# A nanobody interface with a TIGR04452 family lipoprotein

The target is a TIGR04452 family lipoprotein from Leptospiraceae, or possibly one domain of it.

Target sequence: MVPILLLGLSFFVRCSSEETISVEDAQSQVFSAVQYVSKKCGDPAPSPPLIVFDEVYKRNLDLCTIAITRTECPFLGYPISCVLMYLDKEASNIPWYVNYEELNKIKFP

Starting nanobody sequence: QVQLQESGGGLVQAGGSLRLSCAASGSISSKYAMTWYRQAPGKQREWVATMLSKGTTYYASSVEGRFTLSRDNAKNTVYLQMNSLKPEDTAVYYCNLAQKLGEYWGQGTQVTVSS

In silico complex, binder last:
Amino acid sequence: MVPILLLGLSFFVRCSSEETISVEDAQSQVFSAVQYVSKKCGDPAPSPPLIVFDEVYKRNLDLCTIAITRTECPFLGYPISCVLMYLDKEASNIPWYVNYEELNKIKFP
Amino acid sequence: QVQLQESGGGLVQAGGSLRLSCAASGSISSKYAMTWYRQAPGKQREWVATMLSKGTTYYASSVEGRFTLSRDNAKNTVYLQMNSLKPEDTAVYYCNLAQKLGEYWGQGTQVTVSS
């Protein structure tokens, strides 16, 4: 017989592990990262703005905004990993054969 | 389709105020962002301020405290109240509407701030 307490603990751990983040909070995190790099480089933020329309996975958002903050000057565009914010699933681990820093030298729009 | 029309630009002395309008017509999604940009001659287009469809606003550090976004949902119009204007605010101001399925730009309105 499995104790109800052990089932309850498993449930709470899964519910608290990883989540999506609201549109407003995600947008705030994006704009904070963008303004940080804009000041660091002395460049205006890229146009058009990087807009969040729906809840995003926190991991996908973090991969984008960390890549933004690490952008080498000049600030000419958003790192390609920012497309991860628009995925319907949480991003997986970066494969060993992918150089993430080199990949994020690809910019958009 | 969505069309955007900016208005309210003009010539004003430093320290003065202007209110820009961005009126949207057409099919507008319930989820959107309305953004003001500006571009001075010989410079790159610069982000000024963004309002999300729920009303949350974000401002560039260069304008925070001086510029305020508001809107009139009945008119599908977003306003940019510009106070304490400086000569460096001189630019063509553009509004942008971003929706999940596309974005739209207005043609711009000139703001000139004299010393």
């Amino acid at each position: 017989m499995v104790p109800i307490l052990l089932l309850g603990l498993s449930f709470f751990v899964r519910c608290s592990s990883e989540e999506t983040i609201s549109v407003e909070d995600a947008q705030s995190q994006v704009f904070s990262a963008v303004q940080y790099v804009s000041k660091k480089c002395g460049d205006p933020a890229p146009s058009p703005p990087l807009i969040v329309f729906d809840e995003v996975y926190k991991r996908n958002l973090d991969l984008c905004t960390i890549a933004i903050t690490r952008t080498e000057c000049p600030f000419l565009g958003y790192p390609i990993s920012c497309v991860l914010m628009y995925l319907d699933k949480e991003a997986s681990n970066i494969p060993w054969y992918v150089n993430y820093e080199e990949l994020n030298k690809i910019k958009f729009p | 389709q969505v069309q955007l029309q900016e208005s309210g630009g003009g010539l004003v002395q430093a320290g003065g105020s202007l209110r820009l309008s961005c009126a949207a017509s057409g099919s507008i999604s319930s989820k959107y962002a309305m953004t003001w940009y500006r571009q001075a001659p010989g410079k790159q287009r610069e982000w000024v301020a963004t309002m999300l469809s729920k009303g949350t606003t974000y401002y560039a550090s260069s304008v925070e405290g001086r510029f305020t976004l508001s809107r009139d949902n009945a008119k599908n119009t977003v306003y940019l109240q510009m106070n304490s204007l400086k000569p460096e605010d001189t630019a063509v101001y553009y509004c942008n509407l971003a929706q999940k399925l596309g974005e739209y730009w207005g043609q711009g309105t000139q703001v000139t701030v004299s010393s």

Every structure and every effect on binding described here comes from computation, not from experiment.

## CDR2 and the target helix

The first candidate combines L52->Y and Y58->F in the binder's CDR2 (residues are numbered sequentially along each chain). L52 rests against target Q27, while Y58 hydrogen-bonds to the backbone of target E24 and covers Q27, S28 and F31 on the same helix. The result is predicted to be a much worse binder. No reliable pose emerges, so contacts cannot show which mutation is responsible. The starting sequence remains the working design.

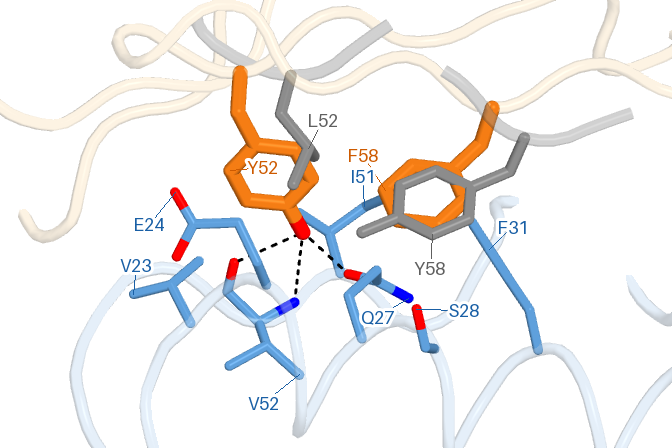
L52->Y and Y58->F near target E24, Q27, S28 and F31, with old side chains in gray, new ones in orange and target residues in blue. Dashes in these pictures mark polar contacts in a single prediction; some don't hold up in repeat predictions, and the text doesn't count them.

## CDR1, CDR3 and the target loop

The next candidate pairs Y32->D with T35->Y in CDR1, where Y32 grazes target F53 and T35 sits against target P49. The binder bearing both is predicted to engage the target far less tightly than the working design does. Its placement is uncertain. A tyrosine may be too large beside P49, or the new negative charge may be unwelcome near a loop that carries target D54.

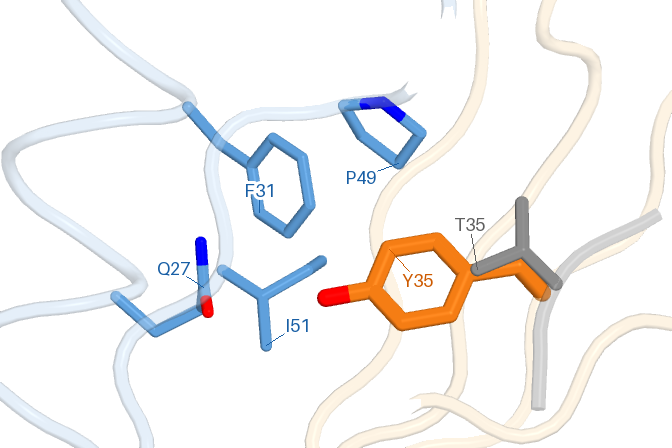
T35->Y beside target Q27, F31, P49 and I51.

T35->I alters the same contact with target P49, this time alongside Y59->I, at a CDR2 residue that only brushes target Q35. With this pair, the nanobody is expected to bind much more loosely. Again there is no dependable pose. Both replacements for T35 add bulk and remove its short hydroxyl side chain, which hints at a confined site, although neither is tested alone.

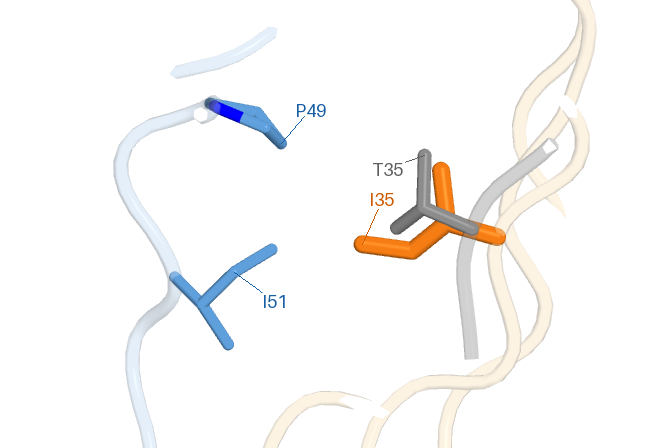
T35->I beside target P49 and I51.

In CDR3, A98->E replaces a methyl group that lies just within reach of target I51 and F53. In the prediction, this candidate underperforms the working design by a wide margin. The glutamate does lie against both target residues, but more contact need not be favorable contact. A carboxylate pressed against hydrophobic side chains probably gives up water without gaining a compensating partner.

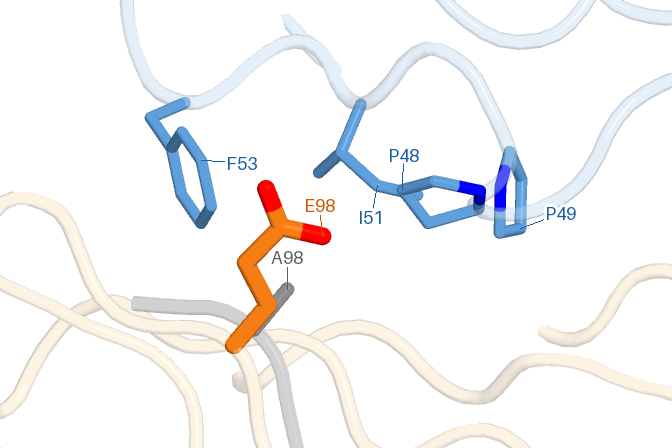
A98->E among target P48, P49, I51 and F53.

## Around target F31 and I51

Y58->F now appears alone, removing the hydroxyl from the tyrosine that bonds to the backbone of target E24 and covers Q27, S28 and F31. In a word, the predicted binding is better, and this candidate becomes the working design. F58 keeps the ring contacts without the hydrogen bond, while binder Y37 loses its contact with target P48. The hydroxyl may have cost more to desolvate than its bond returned. Since the first candidate differs from this one only by L52->Y, that mutation is the likely source of the earlier loss.

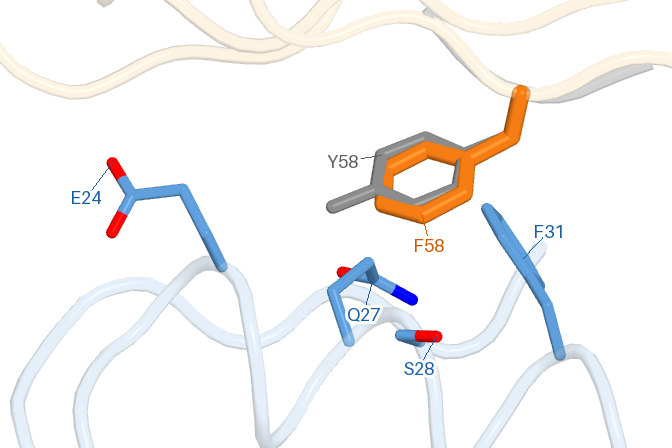
Y58->F against target E24, Q27, S28 and F31.

T50->S removes a methyl group from a CDR2 residue that leans on target F31. Relative to the working design, the mutation is predicted to make a far looser binder. Serine still touches F31, so the contacts alone do not explain the size of the effect. The methyl may fill a small space beside the aromatic ring.

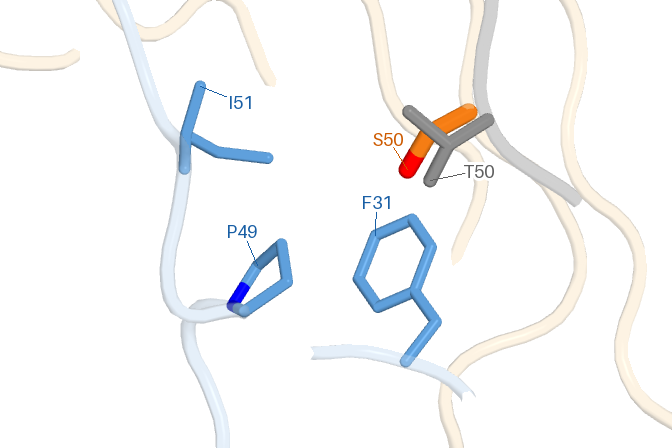
T50->S near target F31, P49 and I51.

A33->V enlarges the CDR1 residue that sits against target I51. The calculation points to a much worse binder, and it finds no trustworthy arrangement of the complex. A plausible reading is that alanine already fills the available room, so that a branched side chain pushes the target loop away.

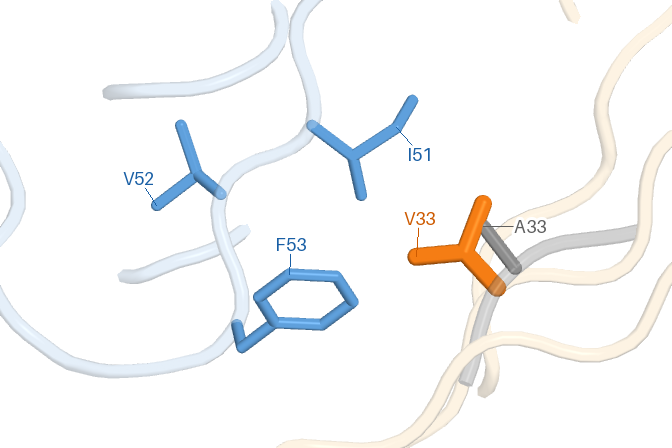
A33->V beside target I51, V52 and F53.

## The CDR2 face along target E24 to F31

L52->H introduces a polar ring where the leucine of the working design touches target E24 and Q27. The binder bearing it is modelled as engaging the target far less tightly. H52 stays against Q27 and even forms a hydrogen bond with it, but the E24 contact disappears. The new bond apparently cannot replace the fit of an aliphatic side chain against the carbon portions of these polar residues.

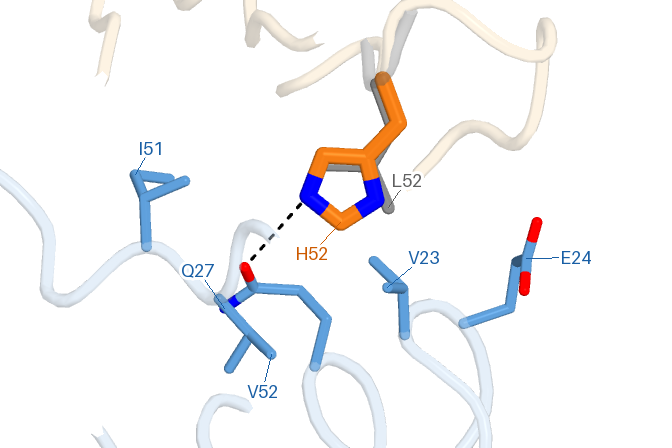
L52->H near target V23, E24, Q27 and I51.

The next candidate joins F58->L in CDR2 to E103->Q in CDR3. F58 covers target Q27, S28 and F31, and E103 lies against target P48. For this combination, predicted binding is much looser than that of the working design. No pose is secure enough to interpret. Loss of the aromatic ring is a possible cause, but the pair cannot separate it from loss of the charge.

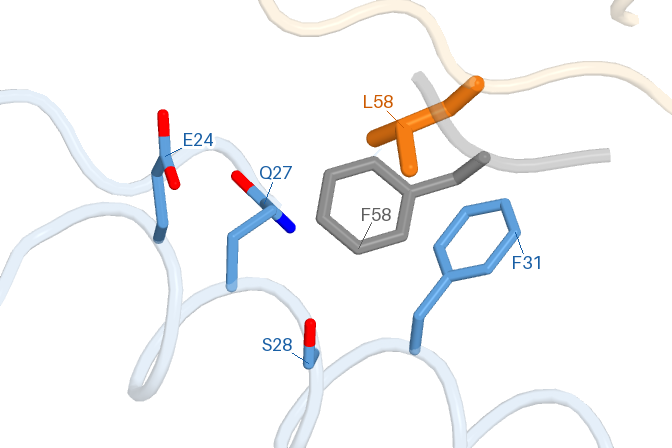
F58->L beside target E24, Q27, S28 and F31.

F58->W places a larger ring system where phenylalanine meets target Q27, S28 and F31. Carrying it, the binder falls far short of the working design in computed binding. Tryptophan keeps those partners, yet elsewhere binder T35 parts from target P49 and binder Q44 from target P44. The extra bulk may shift the whole nanobody, preserving the helix contacts at the expense of the loop.

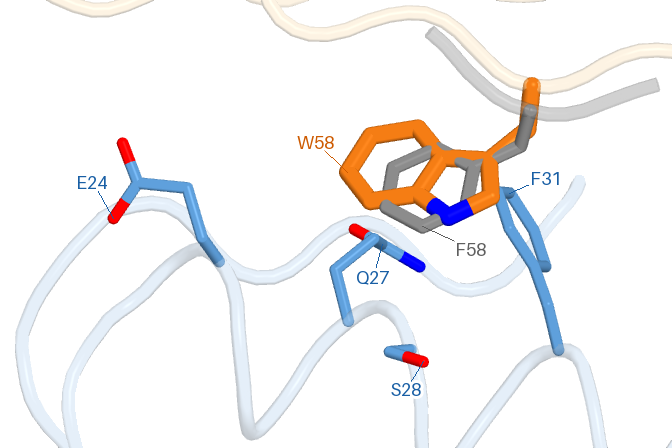
F58->W against target E24, Q27, S28 and F31.

L52->E puts a negative charge in place of the leucine that touches target E24 and Q27. Put briefly, the prediction is much worse. E52 loses both contacts and merely skims target V23. Repulsion from E24 may contribute, although the results with histidine and tyrosine suggest a broader need for the size and nonpolar character of leucine.

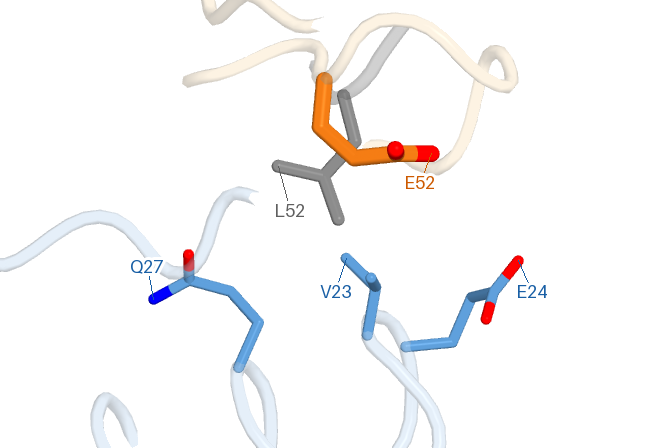
L52->E near target V23, E24 and Q27.

F58->L is then made alone, exchanging the ring over target Q27, S28 and F31 for a branched aliphatic group. This is expected to make the nanobody a far looser binder than the working design, and it yields no convincing pose. The mutation is therefore sufficient for a large loss without E103->Q. Hydrophobicity alone seems inadequate here, perhaps because leucine lacks a broad, flat face.

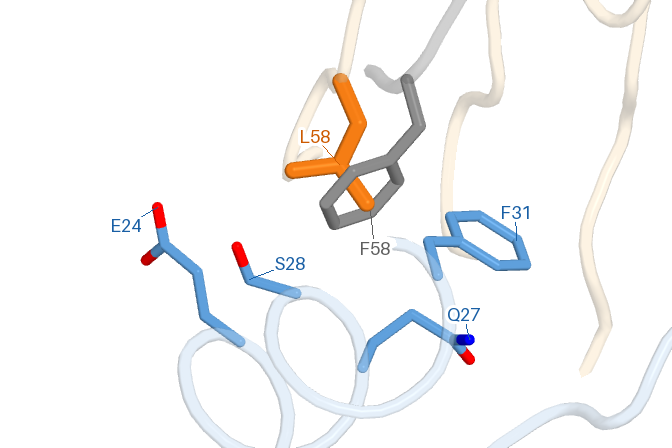
F58->L as a single mutation, with target E24, Q27, S28 and F31.

F58->H substitutes a smaller, more polar ring for the phenylalanine on target Q27, S28 and F31. By prediction, this is a much worse binder. H58 retains S28 and F31 but no longer reaches Q27. Taken together, the variants suggest that this site prefers a nonpolar ring of about the size of phenylalanine.

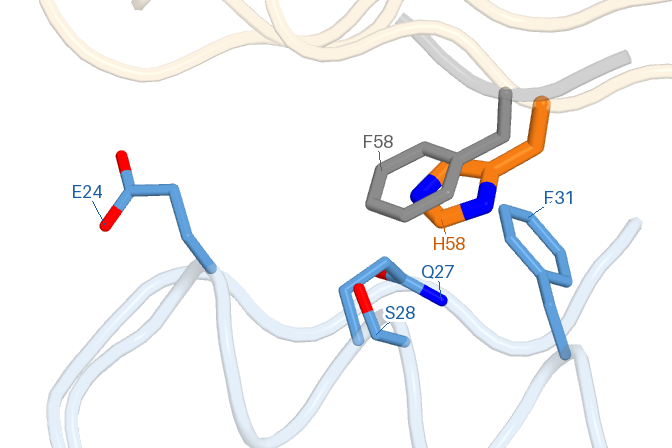
F58->H beside target E24, Q27, S28 and F31.

## Contacts at target E24 and along P48 to I51

T56->N in CDR2 is combined with E103->S in CDR3, at residues that touch target E24 and P48, respectively. The binder bearing them is predicted to engage the target less tightly than the working design does. N56 still meets E24, but S103 has no stable partner, and binder L52 loses its contact with E24. Serine may be too short to reach P48, though either mutation could account for the decline.

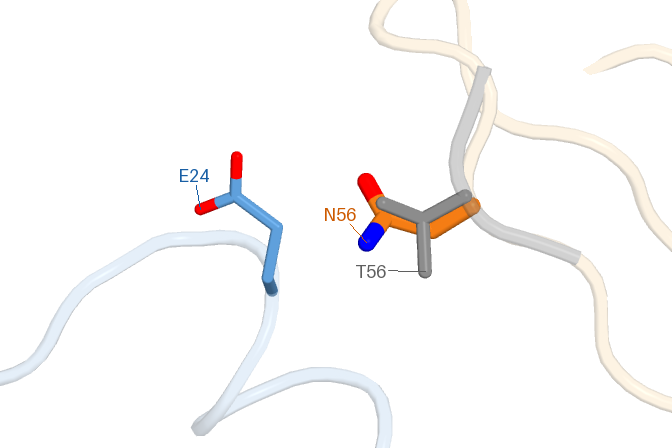
T56->N beside target E24.

L52->G deletes the side chain that rests on target E24 and Q27, while Y59->I replaces the tyrosine at the fringe of target Q35. As for binding, the computed result is much looser, and the complex has no well-defined pose. Glycine would be likely to leave a gap and make CDR2 more flexible. This fits the other results at position 52, but a contribution from Y59->I cannot be excluded.

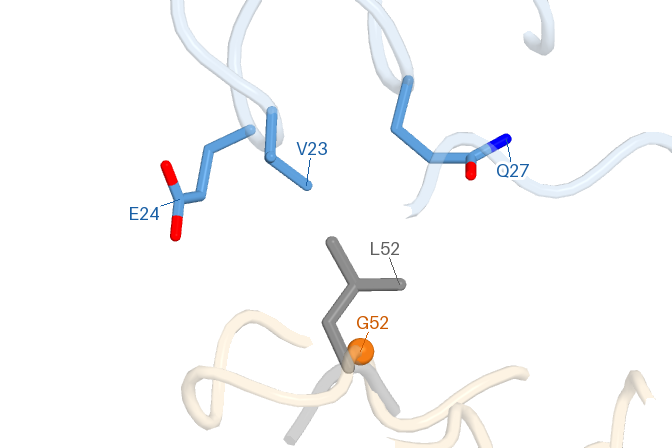
L52->G laid onto the pose of the earlier design, near target V23, E24 and Q27.

Another candidate combines T56->I and E103->N, again changing the threonine on target E24 and the glutamate on target P48. It is predicted to outperform the working design, and both mutations are carried forward. I56 and N103 keep the respective contacts, binder W105 gains one with target S47, and binder L52 loses E24. That loss also occurs with T56->N and E103->S, so it seems not to decide the outcome. Isoleucine may cover the carbon chain of E24 more effectively, and asparagine reaches P48 where serine does not, but neither mutation can be credited alone.

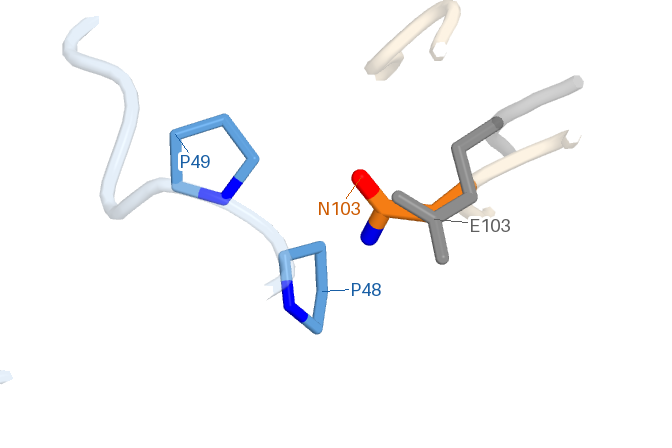
E103->N beside target P48 and P49.

A33->M places a long, flexible side chain where alanine meets target I51 from CDR1. The mutation is predicted to make a far looser binder than the working design, with no reliable placement on the target. Since branched valine and unbranched methionine fare alike, the limit is probably one of volume.

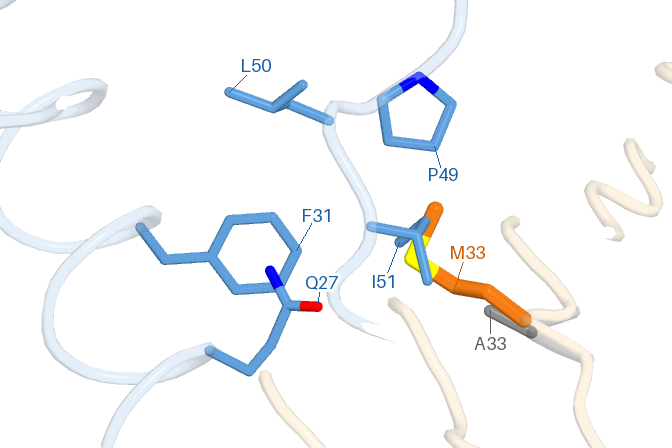
A33->M laid onto the pose of the earlier design, near target Q27, F31, P49 and I51.

## The interface as a whole

The best design overall carries Y58->F, T56->I and E103->N. It is predicted to bind better than the starting nanobody, and its modelled interface is of moderate confidence.

Final sequence: QVQLQESGGGLVQAGGSLRLSCAASGSISSKYAMTWYRQAPGKQREWVATMLSKGITFYASSVEGRFTLSRDNAKNTVYLQMNSLKPEDTAVYYCNLAQKLGNYWGQGTQVTVSS

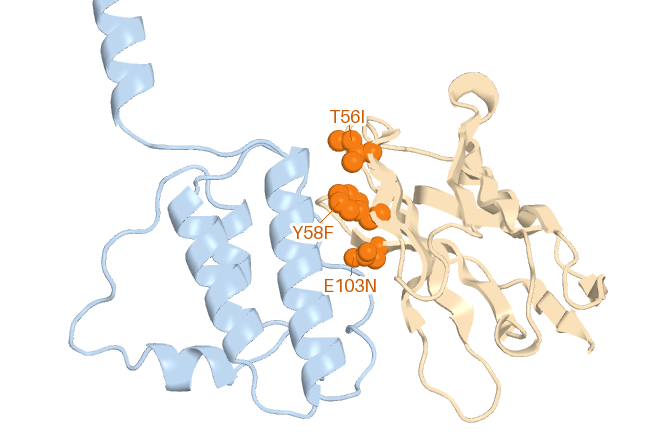
The whole final complex, with the target in pale blue, the binder in pale orange and the side chains that differ from the start as orange spheres.

Along the target helix, the predictions favor closely fitted, largely nonpolar side chains. Binder position 58 does best with phenylalanine over target Q27, S28 and F31, position 52 with leucine against Q27, and position 50 with threonine rather than serine beside F31. Isoleucine at 56, on target E24, is favored in combination with asparagine at 103, on target P48.

Along the target loop, the predictions favor small residues: alanine at binder positions 33 and 98 against target I51 and, less certainly, threonine at 35 against P49. Binder K31 and K100 form salt bridges with target D54. The framework also contributes, with W47 on target F31 and Q35, Y37 on S47 and P49, W105 on S47 and P48, and Q44 on P44. These lysines and framework residues are never mutated, so their importance is inferred from the modelled contacts alone.

The predictions disfavor added bulk at binder position 33, a carboxylate at 52 or 98, and a larger, more polar or non-aromatic replacement for F58. They also caution against trading fit for hydrogen bonds, since predicted binding falls when H52 gains such a bond and rises when F58 gives one up.